The starting design is a nanobody (VHH) set against a nucleotidyl transferase from Synergistales.

The target sequence, which may be one domain of the protein: MGDELAVILAGGLGTRLRRVVSDCPKSLAPIDGKPFLHWLFLFLRQKGIGQCVLLLGYKSEQIIEYCQNGEKWGLSIEYSLEPKPLDKGGALRYALPLIQKERFLFLNGDTLLDVNIEQMFYQSRKLDSDVLIALRKWPSIERTDPVEVDKQNRVLRFGNPSIKAGCDGHWLVNGGMYIVKRSILEPLPEGRLSWEKNVLPSLLNDGKDVYAFEAKGYFIDIGVPEDYEKSQMEIPQFINSLSS

The starting nanobody: EVQLQASGGGLVQAGGSLRLSCAASGRTFSILTMAWFRQAPGKEREFVTAILTVIGSTSYTDSVKGRFTISRDNAKNTVYLEMNSLKPEDTAVYYCATRPYYSLRGEALSGLYDYWGQGTQVTVSS

Predicted complex (target, then binder):
């Protein structure tokens, strides 16, 4: 049983999905007849996660009723319900009383990214990083946060559109999964706060230790209607392949 | 956003029983932990018990275990505290409180509770 903690942003509205899926939180959207969170929990459990904190907002009762204490996935699940929209960084800061680990995995509740989570924790501890960002190679910067790193994988710039593609025509882009040191949360202001637009740039400006880790595996974002359609076959196949 | 109304206090002899109620109104779906605290004259407010509202997991301070029982009626958004075998040292103003965390972690820390009811007096005579 894993002893690592994942903090999952699960309160997003399904605005783009409303044309195909109505009246449910995005994290509960059906994938091959089961909510997306079912598949995400199977993935996280396989990757050594034993504890989750879900950051909630919209239709939180449905999420709590489905997920309960996480026993059916071999997980221990706790919840933090934002009192008002706080954005990703603000929701994380608000949940600080529930975060009892020195380091934890932070991710969105509507994406899957195949990355070696165990190795990410190891590297974060070895480097004593404040944040370790999973990156993907992608042939476009549209709707992404491009990232520039040095030879030691230290993040130099985040989200700057002037960042150039590598020789292969690809950028390193934000994969949306992080190992975070709890101590960076304590000085953050309470209230509305963007993780990508406020917290990460502030850490870089303050000279904090932000490093990168390249993910080379499967990625899908069910918040995108085309990806949601593909996910009906792709996600079960991917998750089943982990058991082999 | 959440309003809490505690009731059911009164005067009772040692060994007796009382049932306190805490009715919630307003944004009740945000109530994930309900707790009772109490404050005796001249003392700091102290934790008594808490309940997680969906699964019903509970925590009790040691001095009330076996004598007090917290429960919830989800249909009425009401939490109850059954107090049996009451002792004079249970004399206090009892407060209910709620927070939007679904966890018993830190349940005894009054600073983690966002909404508080008016107190209800419990007096236990010798």
């Amino acid at each position: 049983m894993g002893d690592e903690l994942a903090v999952i942003l699960a309160g997003g509205l399904g605005t783009r999905l409303r044309r195909v899926v109505s009246d449910c939180p995005k994290s509960l959207a059906p994938i091959d007849g089961k909510p997306f969170l079912h598949w995400l929990f199977l993935f996280l459990r396989q990757k050594g996660i034993g504890q989750c904190v879900l950051l909630l907002g919209y239709k939180s009762e449905q999420i709590i009723e489905y997920c309960q204490n996480g026993e059916k996935w071999g997980l221990s699940i706790e919840y933090s319900l934002e009192p008002k929209p706080l954005d990703k960084g603000g929701a994380l800061r608000y949940a600080l009383p529930l975060i009892q680990k020195e380091r934890f995995l932070f991710l969105n509740g509507d994406t899957l990214l195949d990355v070696n989570i165990e190795q990410m924790f190891y590297q974060s501890r070895k480097l004593d990083s404040d944040v370790l960002i999973a990156l993907r190679k992608w042939p476009s910067i549209e709707r992404t946060d491009p990232v520039e790193v040095d030879k030691q994988n230290r993040v130099l710039r985040f989200g700057n559109p002037s960042i150039k593609a590598g020789c292969d025509g690809h950028w390193l882009v934000n994969g949306g999964m992080y190992i975070v040191k709890r101590s960076i949360l304590e000085p953050l202001p309470e209230g509305r706060l963007s993780w990508e637009k406020n917290v990460l740039p502030s850490l870089l400006n303050d000279g904090k230790d932000v490093y990168a880790f390249e993910a080379k595996g499967y990625f899908i974002d069910i918040g995108v209607p085309e990806d949601y359609e593909k996910s009906q076959m792709e996600i079960p196949q991917f998750i089943n392949s982990l058991s082999s | 956003e959440v309003q809490l109304q505690a009731s059911g206090g009164g005067l009772v002899q040692a060994g007796g029983s009382l049932r306190l109620s805490c009715a919630a109104s307003g944004r009740t779906f945000s109530i994930l932990t309900m707790a009772w605290f109490r404050q005796a004259p001249g003392k700091e407010r102290e934790f008594v018990t808490a309940i997680l509202t969906v699964i019903g997991s509970t925590s009790y301070t040691d001095s009330v275990k076996g004598r007090f029982t917290i429960s919830r009626d989800n249909a009425k958004n009401t939490v109850y505290l059954e107090m049996n075998s009451l002792k004079p040292e249970d004399t206090a103003v009892y407060y209910c409180a709620t927070r939007p965390y679904y966890s018993l972690r830190g349940e005894a820390l009054s600073g983690l509770y966002d909404y508080w009811g008016q107190g209800t007096q419990v007096t236990v005579s010798s």

Residues are numbered sequentially along each chain, not by an antibody scheme. All the structures here are computational predictions, and every outcome is calculated from the modelled interface rather than measured.

The nanobody's CDR3 lies along a target strand, where its P100 and Y102 form backbone hydrogen bonds with target L81 and Y79. Between them, binder Y101 rests among target S80, Y94, P97 and L98. Binder S103 hydrogen-bonds to target E78, and R105 forms a salt bridge with that same glutamate. Binder L112 meets target P97, and D114 hydrogen-bonds to target Y94. From the other loops, L32, V54 and I55 cover a patch formed by target I64, Q68 and L81.

What happens if R105K trades one positive side chain for another? The candidate is a far better predicted binder and becomes the working design. Lysine keeps arginine's salt bridge to target E78 and its contacts with L98 and Q100, while adding packing against E78 and a hydrogen bond to the L98 backbone. The smaller charged group may simply fit this corner more easily.

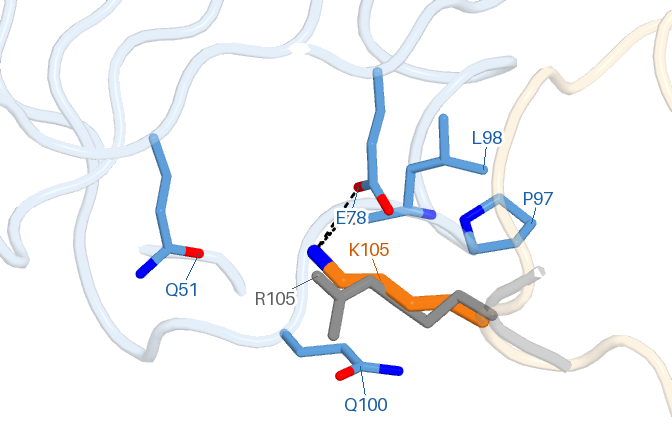
R105K, with the old side chain in gray, the new one in orange, and target Q51, E78, P97, L98 and Q100 in blue. Dashes in these pictures mark polar contacts in a single prediction; only those that persist from model to model count as bonds in the text.

How does L32I+S57R+K105R fare? It is predicted to be severely damaging. Binder L32 had touched target I64, K105 had engaged target E78, and S57 had no stable partner. The candidate cannot be placed reliably, so its new contacts are unknown. Undoing the lysine probably contributes, but the other substitutions may too.

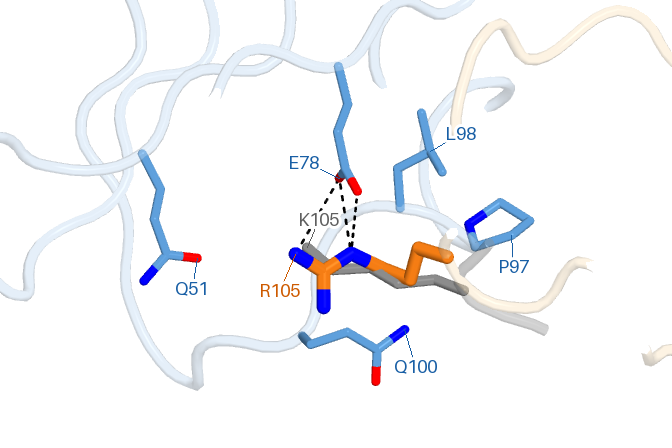
K105R near target Q51, E78, L98 and Q100.

What would you expect of V54I+G106T+D114F? Together they are predicted to be beneficial, and all three enter the working design. Where valine reached only target I64, isoleucine spans E61, I64 and E65 along the helix. T106 brushes target P97, L98 and Q100, where glycine had no lasting contact, and F114 only grazes target Y94, as aspartate does by this stage. Binder K105 exchanges its hydrogen bond to target L98 for one to Q51. No substitution can be credited separately.

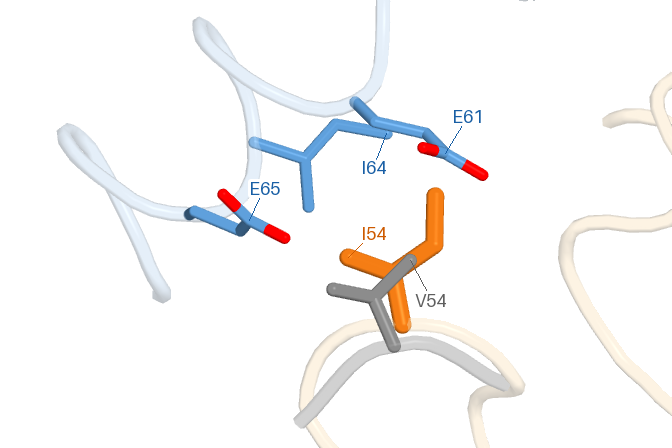
V54I beside target E61, I64 and E65, with the old binder laid onto the new pose.

And L32F+F114H? This is a poorer predicted binder. Histidine settles against target Y94, but phenylalanine holds none of leucine's contacts with target I64, Y79 and L81. The rigid ring plausibly fits badly where leucine sat, outweighing the new contact at 114.

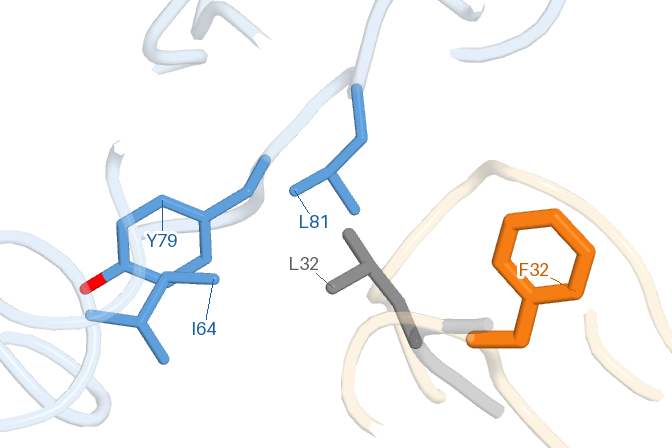
L32F with target I64, Y79 and L81.

What do two asparagines, S30N+P100N, do? The pair is predicted to be advantageous and is carried forward. N100 preserves proline's backbone pairing with target L81 and its packing against L81 and Y94, and adds a hydrogen bond to the L81 backbone. N30 skims target E82 and P83 as well as the L81 that serine brushed. Nearby, the backbone of binder L104 gains a hydrogen bond to target E78. The benefit may come from several small adjustments.

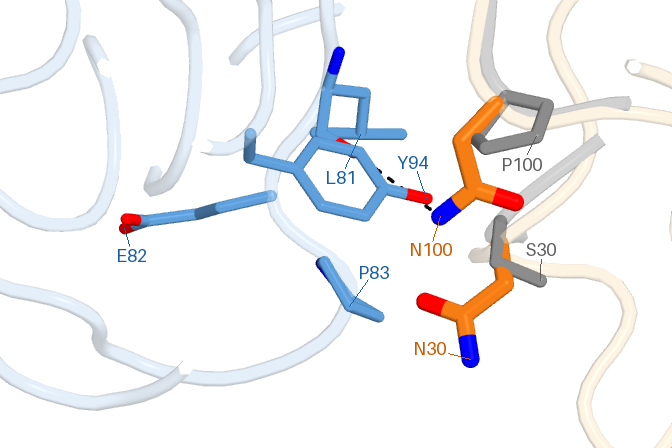
P100N and S30N with target L81, E82, P83 and Y94.

How does the interface respond to L32M alone? The substitution is predicted to be strongly deleterious. Leucine lay against target Y79 and L81, whereas methionine meets I64 and L81. Binder I54 and I55 each lose some contact with the target helix, and L104 loses its bond to target E78. Hydrophobicity alone seems insufficient here, and leucine's shape may help seat the surrounding loops.

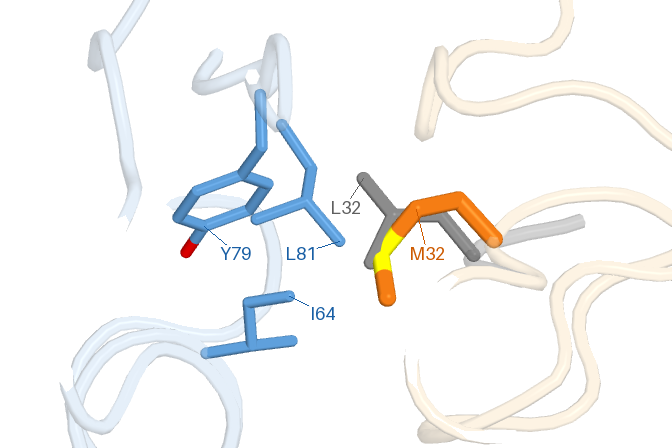
L32M among target I64, Y79 and L81.

What about exchanging rings with Y101H? The result is a poorer predicted binder. Histidine retains tyrosine's contacts with target S80, Y94, P97 and L98, including the hydrogen bond to the Y94 backbone, and even adds one to S80. The contacts do not explain the decline, though a smaller, more polar ring might fill this site less well.

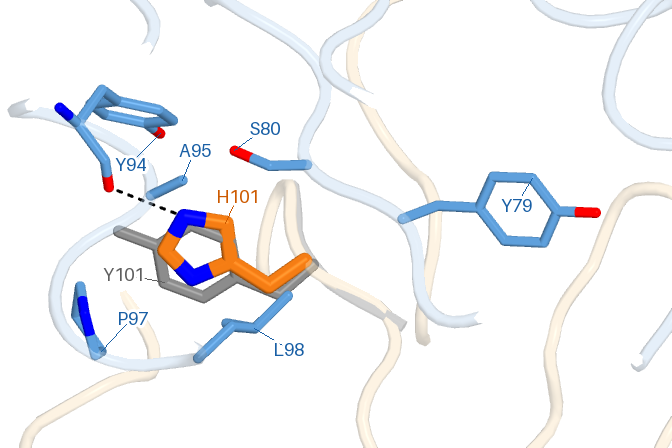
Y101H with target S80, Y94, P97 and L98.

Suppose I54V+N100P restores two starting residues: what follows? The combination is predicted to be neutral, and the working design keeps I54 and N100. Valine now reaches the same target helix residues as isoleucine, while proline gives up the extra hydrogen bond to target L81 but keeps the backbone pairing. This cautions against attributing the earlier gains to I54 or N100 alone.

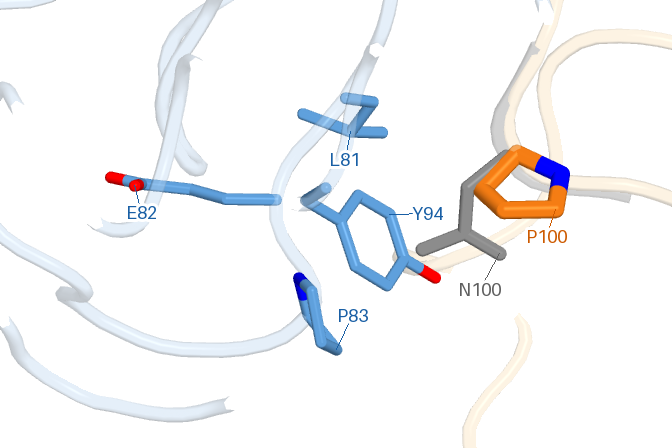
N100P beside target L81, E82, P83 and Y94.

What if the valine has a different partner, in I54V+S103D? This candidate is a far poorer predicted binder. Serine's hydrogen bond to target E78 disappears, and aspartate puts a negative charge beside that glutamate. Binder L104 also loses its bond to E78, while V54 keeps target I64 and E65 but not E61. Since valine was tolerated in the previous pair, charge repulsion is the likelier cause.

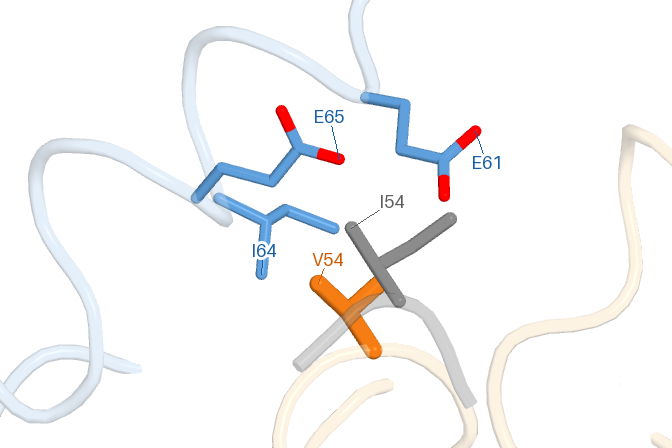
I54V with target E61, I64 and E65.

Where does N100H+Y101I lead? It is predicted to be highly damaging. The original residues hydrogen-bonded to the target backbone at L81 and Y94 and packed against the surrounding side chains. No trustworthy arrangement emerges for their replacements, so we cannot say which contacts fail or which substitution matters more.

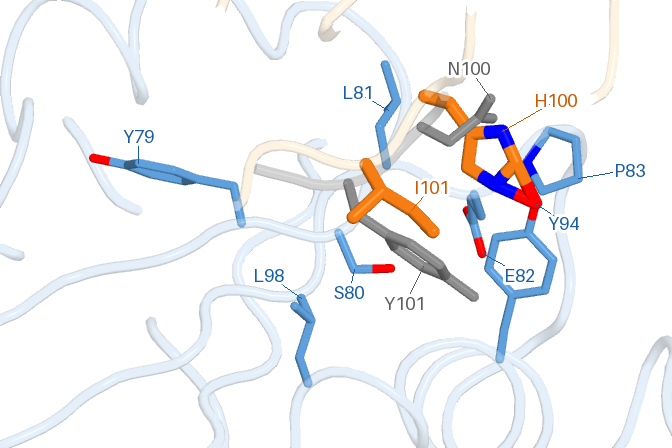
N100H and Y101I near target Y79, S80, L81, Y94 and L98.

What is the effect of F29M in CDR1? It is predicted to be tolerated, with no real gain, so F29 stays. Both phenylalanine and methionine only graze target L81, which suggests that little of the interface depends on this side chain.

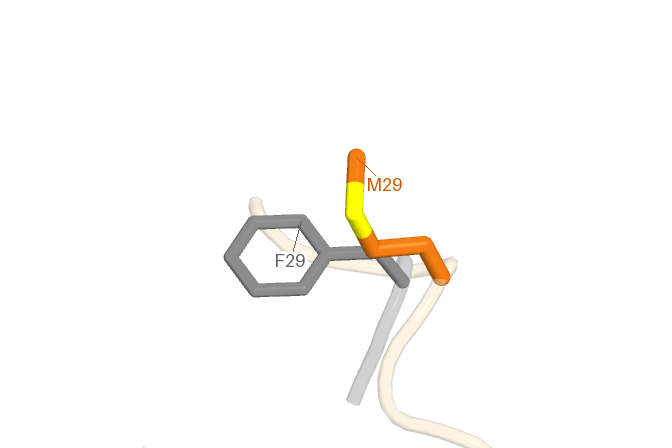
F29M, with no target residue close enough to be drawn.

How about N30F+I54L? The prediction is that this pair is deleterious. F30 leaves asparagine's light contacts around target L81 and leans on E65. L54 meets target Q68 instead of E61, I64 and E65, and binder L32 loses target Y79. Either substitution could drive this rearrangement along the helix, and the new contacts apparently do not repay the lost ones.

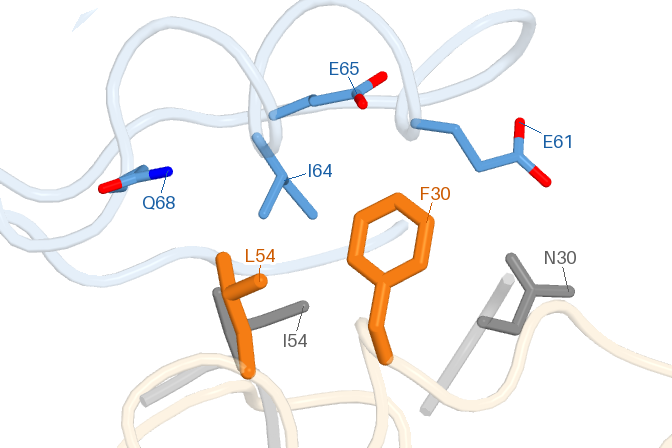
I54L and N30F with target E61, I64, E65 and Q68, the old binder laid onto the new pose.

And if position 29 takes leucine, in F29L? Predicted binding is essentially unchanged, and the working design stands. Leucine makes the same glancing contact with target L81 as phenylalanine, consistent with a peripheral position that accepts several hydrophobic residues.

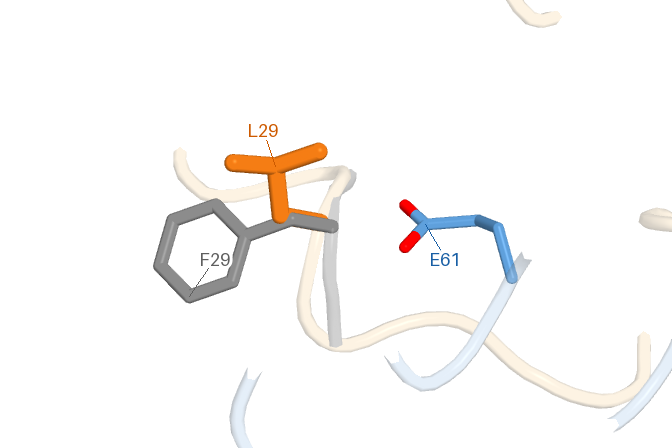
F29L with target E61.

What do you make of Y101L+L112P? It gives a much poorer predicted binder. L101 still touches target S80, P97 and L98, but loses both the packing and the backbone hydrogen bond that tyrosine made with Y94. P112 keeps leucine's contact with target P97. Losing the tyrosine looks like the main cost, although proline could also constrain the loop.

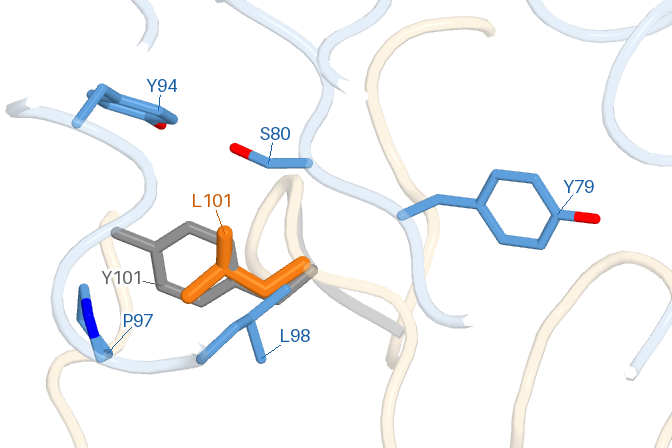
Y101L among target S80, Y94, P97 and L98.

What comes of enlarging two side chains with S103T+F114W? The pair is predicted to be very damaging. Threonine keeps serine's hydrogen bond to target E78 but loses contact with L98, and neighboring binder L104 no longer bonds to E78. Tryptophan, like phenylalanine, scarcely reaches target Y94. Threonine's extra methyl group may disturb the loop, though its effect is not isolated.

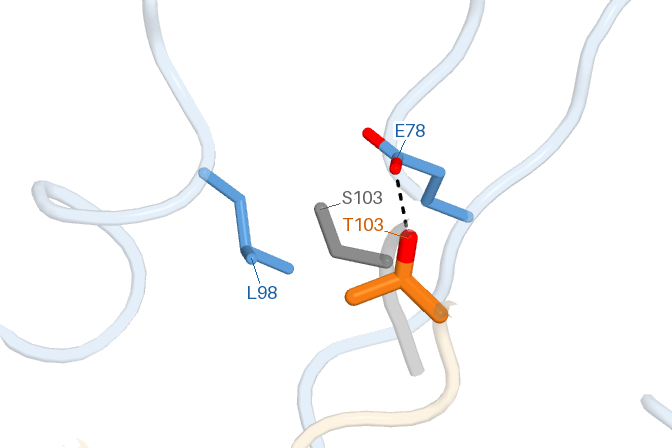
S103T beside target E78 and L98.

How does the threonine do within N30S+I54A+S103T? Here too the candidate is a far poorer predicted binder. Alanine loses isoleucine's hold on the target helix, and S30 brushes target E65 instead of the region around L81. T103 still bonds to target E78, but the whole nanobody shifts, and its L32 leaves target Y79 and L81. Too little bulk at 54 and branching at 103 may both contribute.

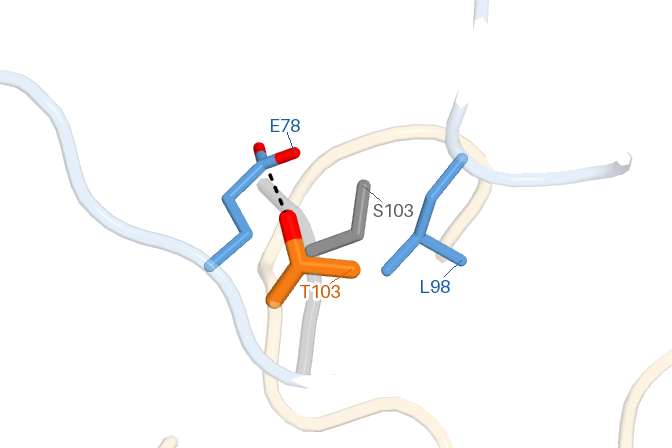
S103T with target E78 and L98.

What happens when L32T+L52E replaces two leucines with polar residues? This is predicted to be sharply deleterious. Threonine keeps target L81 but loses Y79, and E52 finds no stable partner where leucine had lightly touched target I64. Binder L104 again loses its bond to target E78. Reduced hydrophobic cover is a plausible cause, perhaps compounded by adding a negative charge near an acidic helix.

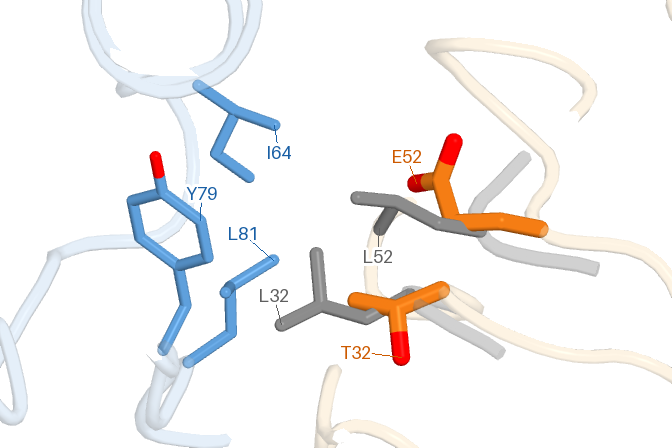
L32T and L52E with target I64, Y79 and L81.

The best design overall carries S30N+V54I+P100N+R105K+G106T+D114F. It is a far better predicted binder than the starting nanobody, and its interface is modelled with confidence.

Its sequence: EVQLQASGGGLVQAGGSLRLSCAASGRTFNILTMAWFRQAPGKEREFVTAILTIIGSTSYTDSVKGRFTISRDNAKNTVYLEMNSLKPEDTAVYYCATRNYYSLKTEALSGLYFYWGQGTQVTVSS

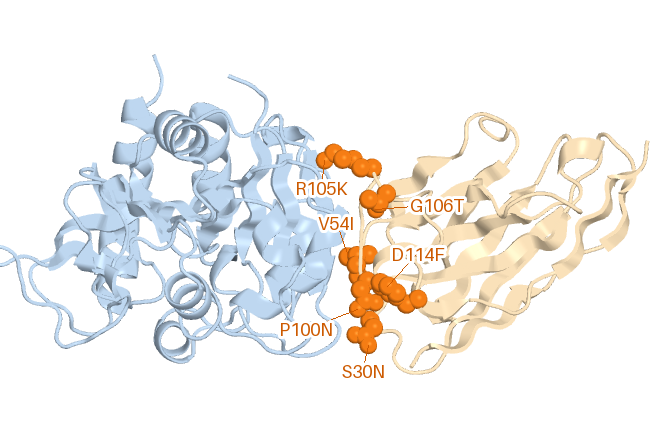
The whole final complex, with the target in pale blue, the binder in pale orange and the side chains that differ from the start as orange spheres.

So what does this target want? The predictions favor a CDR3 whose backbone pairs with target L81 and Y79 through positions 100 and 102, with asparagine or proline at 100. They favor tyrosine at 101, reaching target Y94, P97 and L98, and a small hydrogen-bonding serine at 103 facing target E78. The backbone bond from binder L104 to that glutamate disappears in many poorer candidates and may mark a well-seated loop. Lysine over arginine at 105 is the clearest single gain, although its partner in the final model is target Q51 rather than E78.

Beside the strand, the predictions favor closely fitted aliphatic side chains: leucine at 32 against target Y79 and L81, and isoleucine or valine at 54 on the target helix, alongside binder I55. Position 29 is more forgiving. They disfavor methionine at 32 and histidine at 101, each tested alone. On the less direct evidence of combined substitutions, they also argue against the other replacements tried at those two positions, against aspartate or threonine at 103, and against alanine or leucine at 54.